# A nanobody against a fungal cytoplasmic protein

The target is a cytoplasmic protein from a fungus, or possibly one domain of it.

Target sequence: MSDTELTNHKRPLTDAVITVRCIKSFEYRTCKNLILQHVNLETTTVGDLKKLCIEKIKTTSGWKPYLNVQFDTLKLYTVAHGHKTMNLIINMEDEDDRLIYSDESAILAWIGVENETEISFFNREQYEVYKKNPDMKW

The binder is a nanobody of 115 residues. Numbering runs sequentially along each chain rather than by an antibody scheme.

Starting binder: QVQLVESGGGLVQAGGSLRLSCAASGFIGNIKAVAWYRQAPGKEREWVAAILVRYGLTKYADSVKGRFTISRDNAKNTVYLQMNSLKPEDTAVYYCYVASLALYWGQGTQVTVSA

Co-folded model of the target and the binder:
């Protein structure tokens, strides 16, 4: 069994599409989607994903309003064909923050990220303020 | 309620074997990955072995390759870590780590390997 054959068997794992929902403001519910293609979930870490997103925000036209946000936190929003949360800005179904990917060294596949997963990217301090007073929490 | 119950730890002589179990219950979504971590006194928690449930893919830390085997019993929703040829440096608290929709840690089980 060769590495090439194993790689082809796991193509969605090694060649995934990830939607990153970049939140500018919880108060004004401002967010914009960053589509990442050809992501190798078996080798990309949480930290790597953050760096890639930040670089894409800095280098892609149309993202200037997002340059002032200190993006530091990734949180699961939804998986492909999964339950759709009623909160349009961020998934609030976890009362203990278990959907937050806090381990920078964790490899995406091994923490359950799959092809077509949607992940929110935001400033943690803003999120904590929002969590205490969510206007759209329902 | 999500519950992770680790078992199988204990005291064993160097060269011996133990099998750790992580029994998972109460998960609403599918379990996607299970890993074992360990932490020796005064050291950082380190990854040991993992399995991607959907793909059956396993991976091991270099320090345990060839000695440890991770496996899964789908019927019992249980993941095992078979630890063979144990060494004193394998002494640690072993933690089960489960990724489903959310991330969960077990309480830990002590493994002590005497010379």
């Amino acid at each position: 069994m060769s590495d090439t054959e194993l790689t082809n068997h796991k193509r969605p794992l090694t060649d995934a599409v990830i939607t990153v929902r970049c939140i500018k403001s919880f108060e004004y519910r401002t967010c914009k989607n960053l589509i990442l293609q050809h992501v190798n979930l078996e080798t990309t870490t949480v930290g790597d994903l953050k760096k890639l997103c930040i670089e894409k925000i800095k280098t892609t036209s149309g993202w200037k309003p997002y340059l002032n946000v200190q993006f530091d936190t990734l949180k699961l929003y939804t998986v492909a064909h999964g339950h759709k949360t009623m909160n349009l800005i961020i998934n609030m179904e976890d009362e203990d923050d278990r959907l937050i990917y806090s381990d920078e060294s964790a490899i995406l596949a091994w923490i359950g990220v799959e092809n077509e997963t949607e992940i929110s990217f935001f400033n943690r301090e803003q999120y904590e303020v929002y969590k205490k007073n969510p206007d759209m929490k329902w | 309620q999500v519950q992770l119950v680790e078992s199988g730890g204990g005291l064993v002589q160097a060269g011996g074997s133990l099998r750790l179990s992580c029994a998972a219950s109460g998960f609403i979504g599918n379990i996607k990955a299970v890993a074992w971590y360990r932490q020796a006194p005064g050291k950082e928690r380190e990854w040991v072995a993992a399995i991607l449930v959907r793909y059956g893919l396993t991976k091991y830390a270099d320090s345990v390759k060839g000695r440890f085997t991770i496996s899964r019993d789908n019927a019992k929703n249980t993941v095992y870590l078979q630890m063979n040829s144990l060494k004193p440096e394998d002494t640690a608290v072993y933690y089960c780590y489960v990724a489903s929709l959310a991330l969960y840690w077990g309480q830990g089980t002590q493994v002590t390997v005497s010379a």

The site on the target combines the helical residues A109, W110 and I111 with the strand residue L76 and several loops. These loops offer nonpolar side chains, such as L13 and V79, and polar or charged ones, such as H9, E42, R98 and E114.

Every structure and outcome here reflects a computational prediction of the interface, not a laboratory measurement. Each mutant is made from, and compared with, the working design: the best so far, initially the starting binder.

## K32M and L52R

With K32M and L52R in the binder, predicted binding worsens. In CDR1, K32 forms a salt bridge with target E114, while L52 in CDR2 rests on target L13, A109 and W110. The mutant has no reliable placement. Putting a charge on that nonpolar patch may be costly, but the two edits cannot be separated.

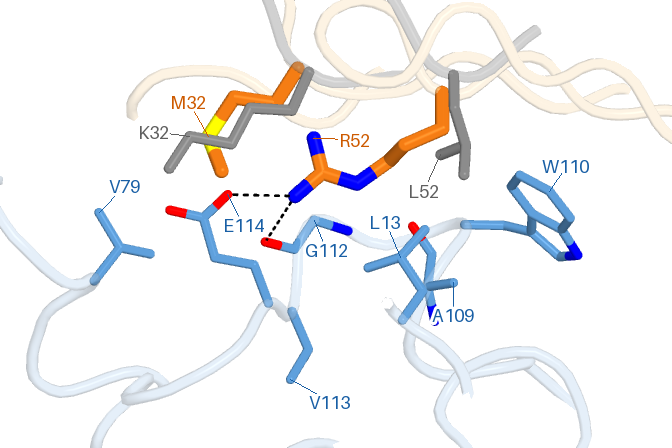
L52R and K32M near target L13, W110 and E114, with old side chains gray, new ones orange and target residues blue. Throughout, dashed lines are the polar contacts of just the one model drawn; the text goes by what most predictions agree on, which may be fewer bonds.

## K59Q and Y104P

In the K59Q/Y104P mutant, modelled recognition of the target is far poorer. Binder K59 pairs with target E42 and touches W110, and binder Y104 lies against target R98. The new contacts are uncertain, but glutamine lacks the charge for a salt bridge and proline may distort CDR3.

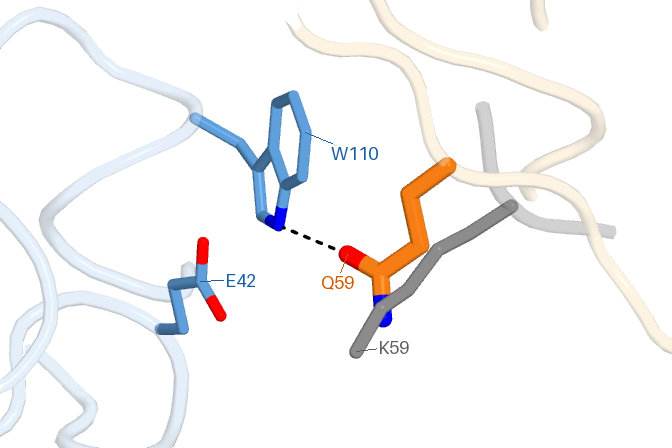
K59Q beside target E42 and W110.

## L52Y and L103G

The L52Y/L103G mutant, set against the working design, is predicted to be a much weaker binder. No convincing complex emerges. Tyrosine may crowd the leucine's place beside target W110, while glycine may loosen the binder backbone where L103 hydrogen-bonds to target R98.

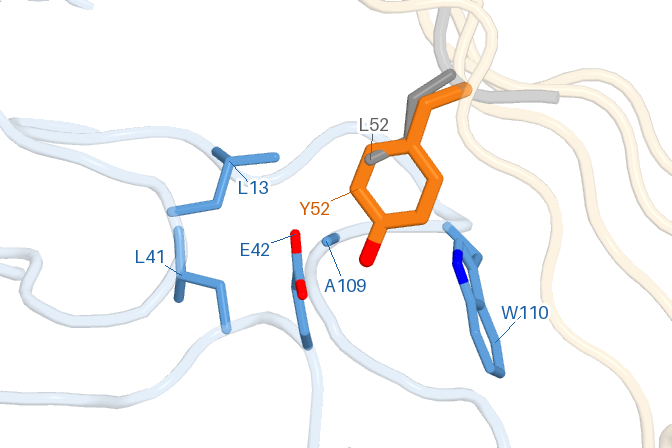
L52Y among target L13, A109 and W110.

## K32W and Y104F

Owing to K32W and Y104F, the modelled complex weakens greatly. Tryptophan cannot keep the lysine's salt bridge to target E114, and phenylalanine removes a hydroxyl from the ring beside target R98. With the mutant's orientation unresolved, the contacts do not reveal which matters more.

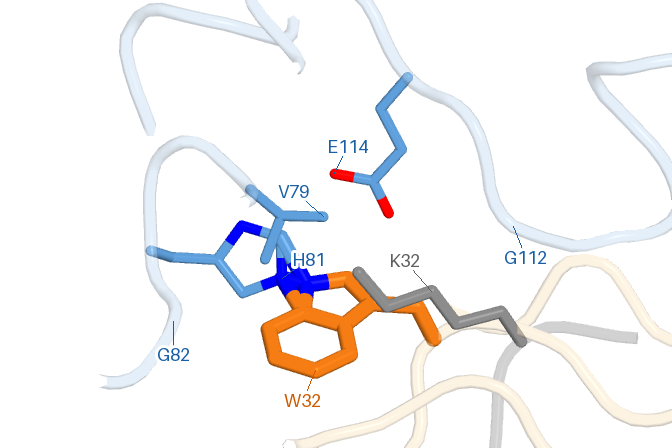
K32W near target V79, G112 and E114.

## K59P

K59P is likely, relative to the working design, to be highly detrimental to binding. It removes the side chain that meets target E42 and W110, and the nanobody finds no dependable position. Both the lost charge pair and proline's constraint on the backbone could contribute.

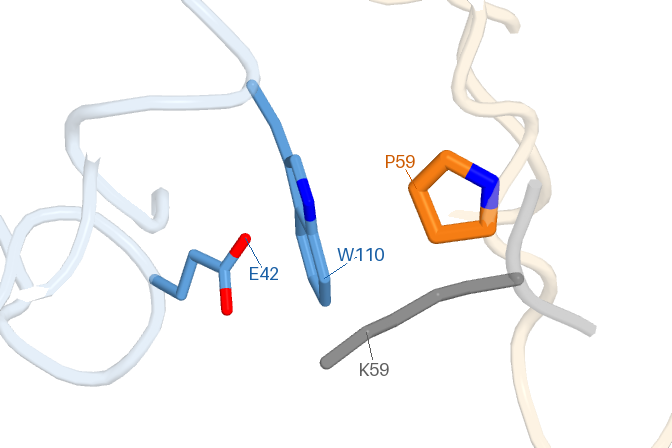
K59P beside target E42 and W110.

## A50W

With A50W, the computed verdict on binding is much worse. The binder's small A50 sits directly against target W110. The mutant cannot be placed with confidence, plausibly because a second bulky indole does not fit there.

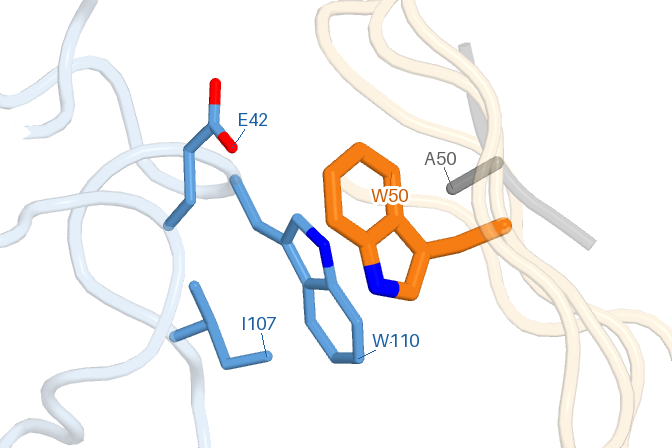
A50W near target E42, I107 and W110.

## Y55M, A99L and L103V

In the Y55M/A99L/L103V mutant, predicted recognition falls sharply. Beforehand, binder Y55 lies on target K10 and L13, binder A99 grazes target I111 and G112, and binder L103 hydrogen-bonds to target R98. Three regions change at once and no trustworthy arrangement results, so the cause stays open.

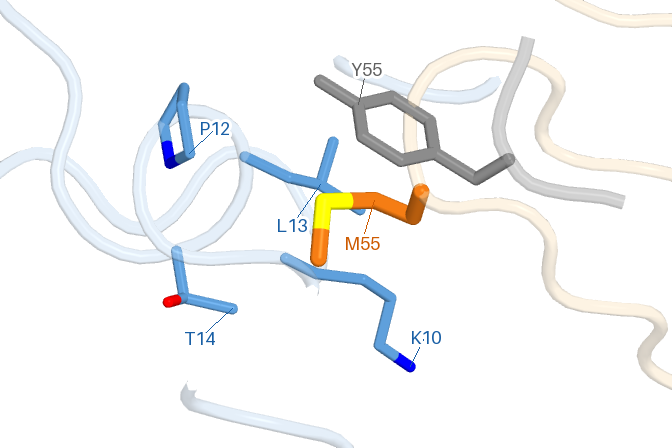
Y55M, overlaid on the earlier design's pose, near target K10, P12 and L13.

## K32R

The K32R mutant, set against the working design, is a stronger predicted binder. The lysine forms a salt bridge with target E114. Arginine still touches E114, without that bridge in this model, and also reaches target V79 and G112, donating a hydrogen bond to the G112 backbone. Its longer reach and broad guanidinium group probably account for the gain. K32R is carried forward.

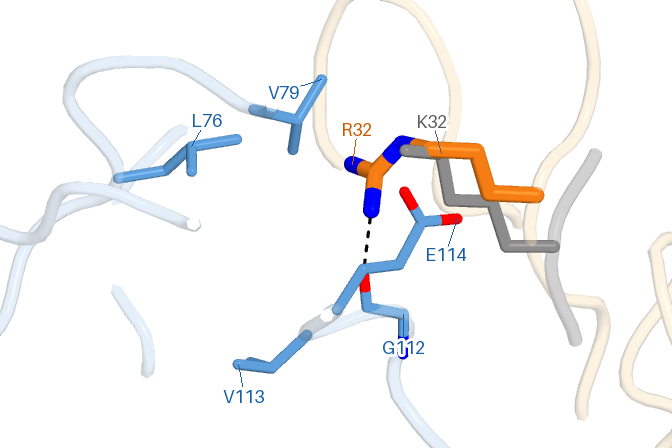
K32R among target V79, G112 and E114.

## L103F

Owing to L103F, the complex is expected to weaken severely. Binder L103 makes a backbone-to-backbone hydrogen bond with target R98 and nestles against target R98, L99 and Y101. A rigid ring may disturb that fit, although the mutant's geometry is too uncertain to tell.

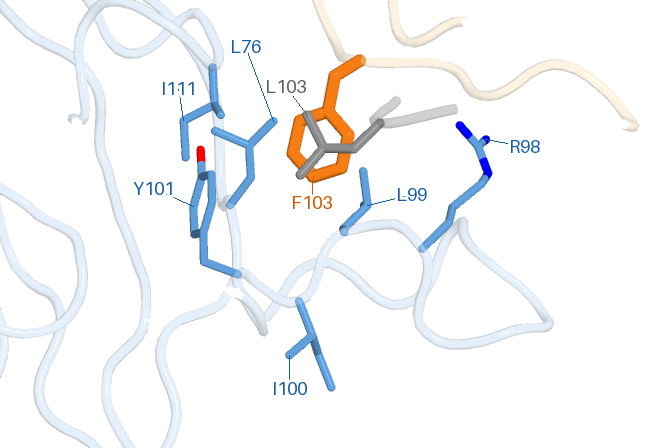
L103F near target R98, L99 and Y101.

## A99Y

A99Y is predicted to be strongly detrimental to binding. Binder A99 only brushes target I111 and G112, yet tyrosine leaves the nanobody without a clear binding position. Light contact evidently need not mean room for a large ring.

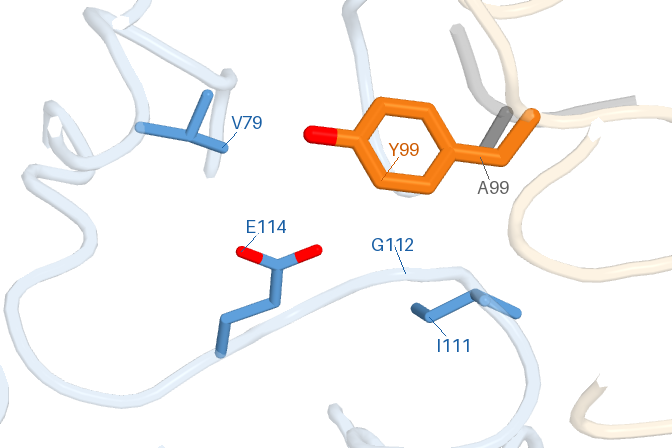
A99Y near target V79, I111 and G112.

## A50I and R54N

With A50I and R54N in the binder, predicted binding improves. Isoleucine keeps the contact with target W110, perhaps filling space that tryptophan overfills. At binder position 54, a salt bridge to target E114 gives way to a hydrogen bond and close contact, and the asparagine also touches target H9 and bonds to it through its backbone.

The nanobody shifts as well. Its W47 meets target W110, its Y55 reaches target E114, and its K59 leaves W110 and pairs with target E42. Binder Y97 loses its hold on target I111. Both edits enter the working design, their separate shares unresolved by this mutant.

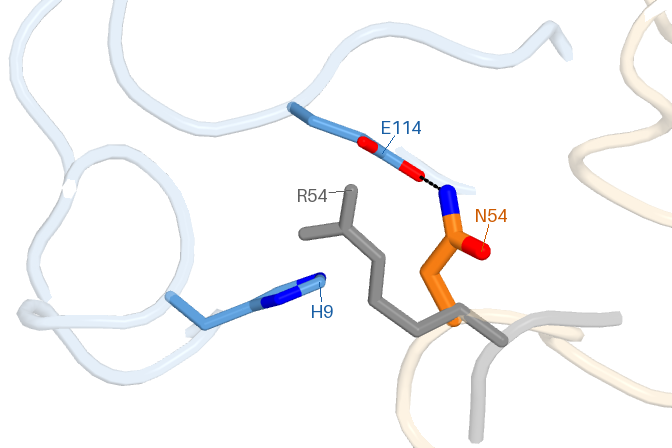
R54N beside target H9 and E114.

## L101Y, L103F and Y104D

In the L101Y/L103F/Y104D mutant, computed recognition is much poorer. Binder L101 originally covers target L76 and V79, and binder L103 now lies on target I111. After the edits, both new aromatic residues make backbone hydrogen bonds to target R98, and the aspartate forms a salt bridge with it.

The nanobody moves, gaining some contacts but losing others, including its W47 against target W110 and its K59 bridge to target E42. The new polar bonds apparently fail to repay these losses and the lost nonpolar packing.

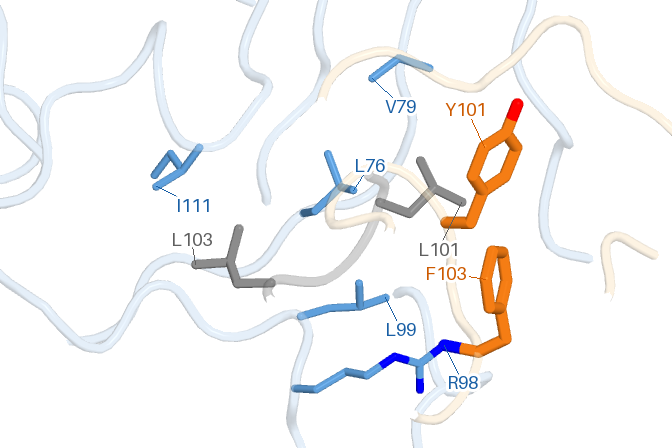
L101Y and L103F near target L76, V79, R98 and I111.

## L52F, N54D and S100Y

The L52F/N54D/S100Y mutant is expected to bind far more weakly than the working design. Binder L52 touches target A109 and W110, binder N54 bonds to target H9 and E114, and binder S100 skims target I111. The replacements have no well-defined contacts. Aspartate may repel E114, and either ring may crowd the interface.

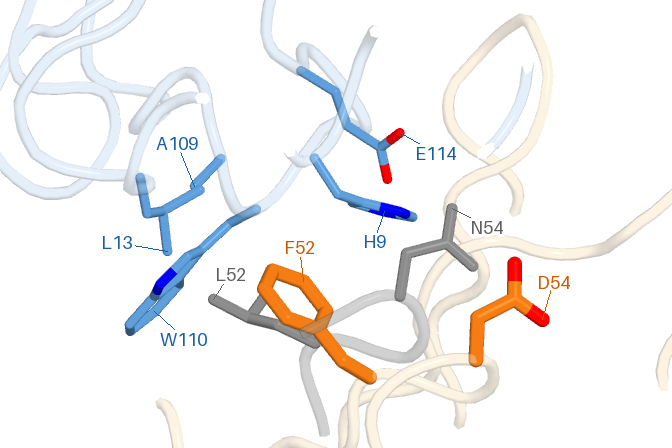
L52F and N54D, overlaid on the earlier design's pose, near target H9, W110 and E114.

## R32Y, L57Y and A102V

Owing to R32Y, L57Y and A102V, the predicted complex strengthens. Binder Y32 stays against target G112 and E114, giving up the V79 contact and the E114 salt bridge that arginine makes at this stage. Binder Y57 settles onto target L13 and E42, which leucine scarcely reaches, and binder V102 keeps the contact with target R98.

Elsewhere, binder L52 gains target L13 and binder Y97 packs against target W110, while binder N54 loses its backbone bond to target H9. Broader packing may outweigh the lost polar bonds, though no single edit can claim the gain. All three are kept.

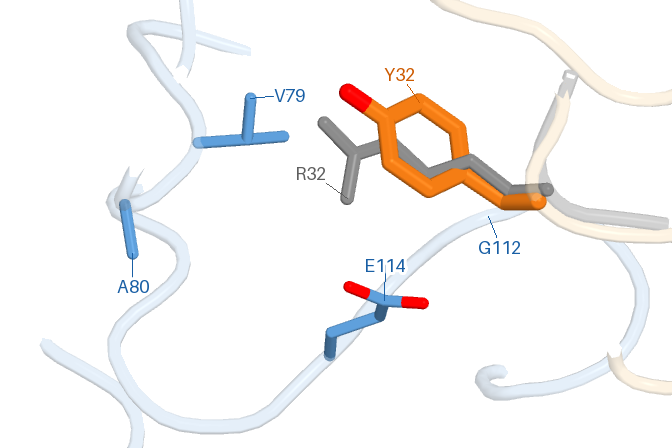
R32Y near target V79, G112 and E114.

## N54R and L101D

N54R with L101D is likely to be very harmful to binding. Arginine restores the salt bridge to target E114 but gives up H9. Aspartate hardly reaches target L76 and L99, whereas leucine covers L76 and V79, a nonpolar patch that probably suits a carboxylate poorly. Binder Y55 and Y57 also lose contact with target E114 and L13, respectively.

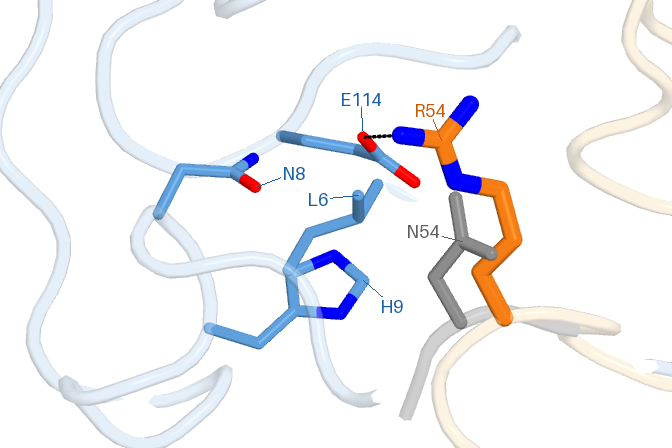
N54R near target N8, H9 and E114.

## I50P and L103K

With I50P and L103K, the modelled verdict on binding is far worse. Binder I50 and L103 rest on target W110 and I111, respectively, and the mutant adopts no credible binding mode. Proline may deform the backbone, while lysine brings charge to a nonpolar contact.

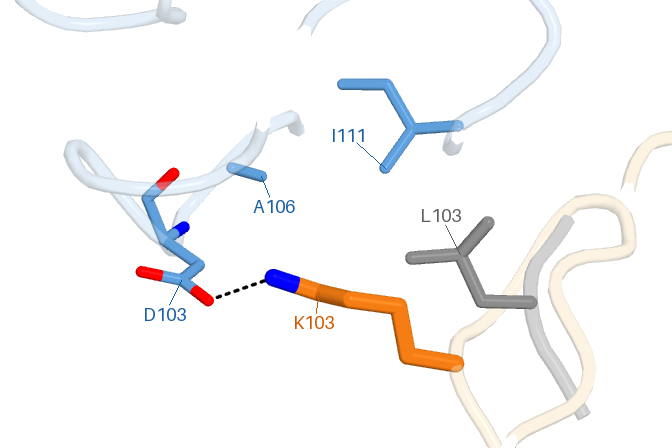
L103K near target D103, A106 and I111.

## L52Y, Y55A and L101T

In the L52Y/Y55A/L101T mutant, predicted recognition is drastically poorer. Alanine removes a tyrosine that touches target H9, L13 and E114 and hydrogen-bonds to the backbone of target N115. Threonine offers less nonpolar surface to target L76 and V79, and the new tyrosine may crowd target W110. Without a secure placement, each remains only a possible cause.

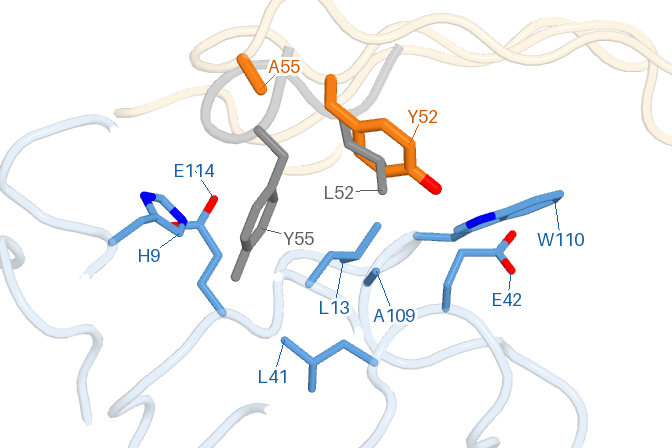
Y55A and L52Y, overlaid on the earlier design's pose, near target H9, L13, W110 and E114.

## N54R

The N54R mutant, set against the working design, is a much weaker predicted binder. Arginine forms a salt bridge with target E114, replacing asparagine's hydrogen bond to it and its packing against target H9 and E114. Binder Y55 also parts from E114. This isolated edit suggests that a compact fit is worth more here than complementary charge.

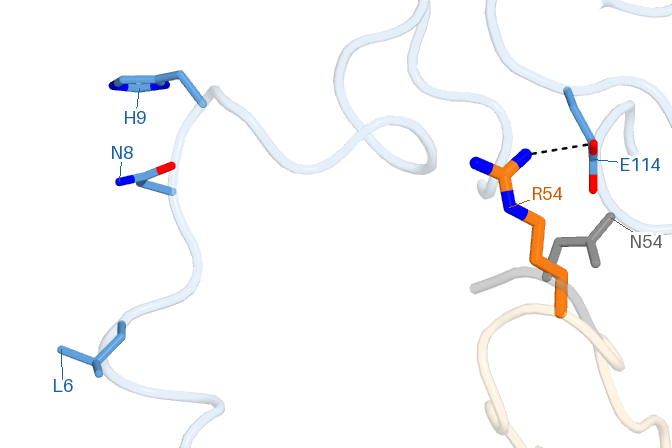
N54R beside target L6, N8, H9 and E114.

## The resulting design and the target's preferences

The best design carries K32Y, A50I, R54N, L57Y and A102V. Its predicted binding is far better than that of the starting binder, and its interface is modelled with confidence.

Final binder: QVQLVESGGGLVQAGGSLRLSCAASGFIGNIYAVAWYRQAPGKEREWVAIILVNYGYTKYADSVKGRFTISRDNAKNTVYLQMNSLKPEDTAVYYCYVASLVLYWGQGTQVTVSA

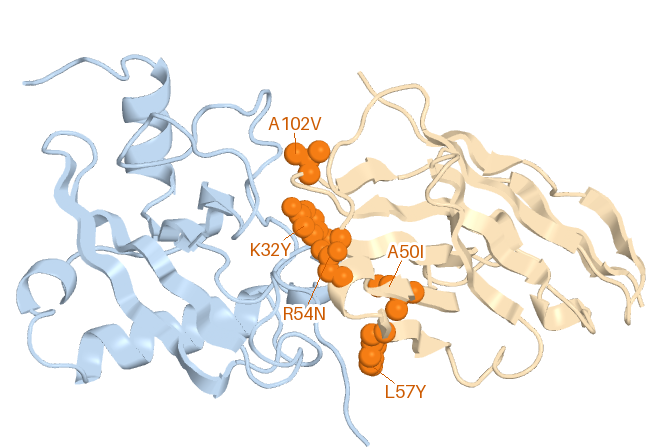
The whole final complex, with the target pale blue, the binder pale orange and side chains that differ from the start as orange spheres.

The predictions favor a nonpolar cover over the target's helix. Binder A33, W47, I50, L52 and Y97 surround target W110, while binder A99 and L103 meet target I111. Binder L101 extends the cover to target L76 and V79, and V102 and the L103 backbone engage target R98. Small or medium aliphatic side chains appear to suit binder positions 50, 52, 99, 101 and 103.

Against the target's loops, the predictions favor tyrosines at binder positions 32, 55 and 57, although these are tested only alongside other edits. They also favor a compact, neutral asparagine at 54, facing target H9 and E114, and a lysine at 59 to pair with target E42.

Single edits argue against tryptophan at binder position 50, arginine at 54, proline at 59, tyrosine at 99 and phenylalanine at 103. Combined edits warn, less directly, against aromatic or charged replacements for binder L52 and L101. At this site, the predictions do not reward a new salt bridge that comes at the expense of close packing.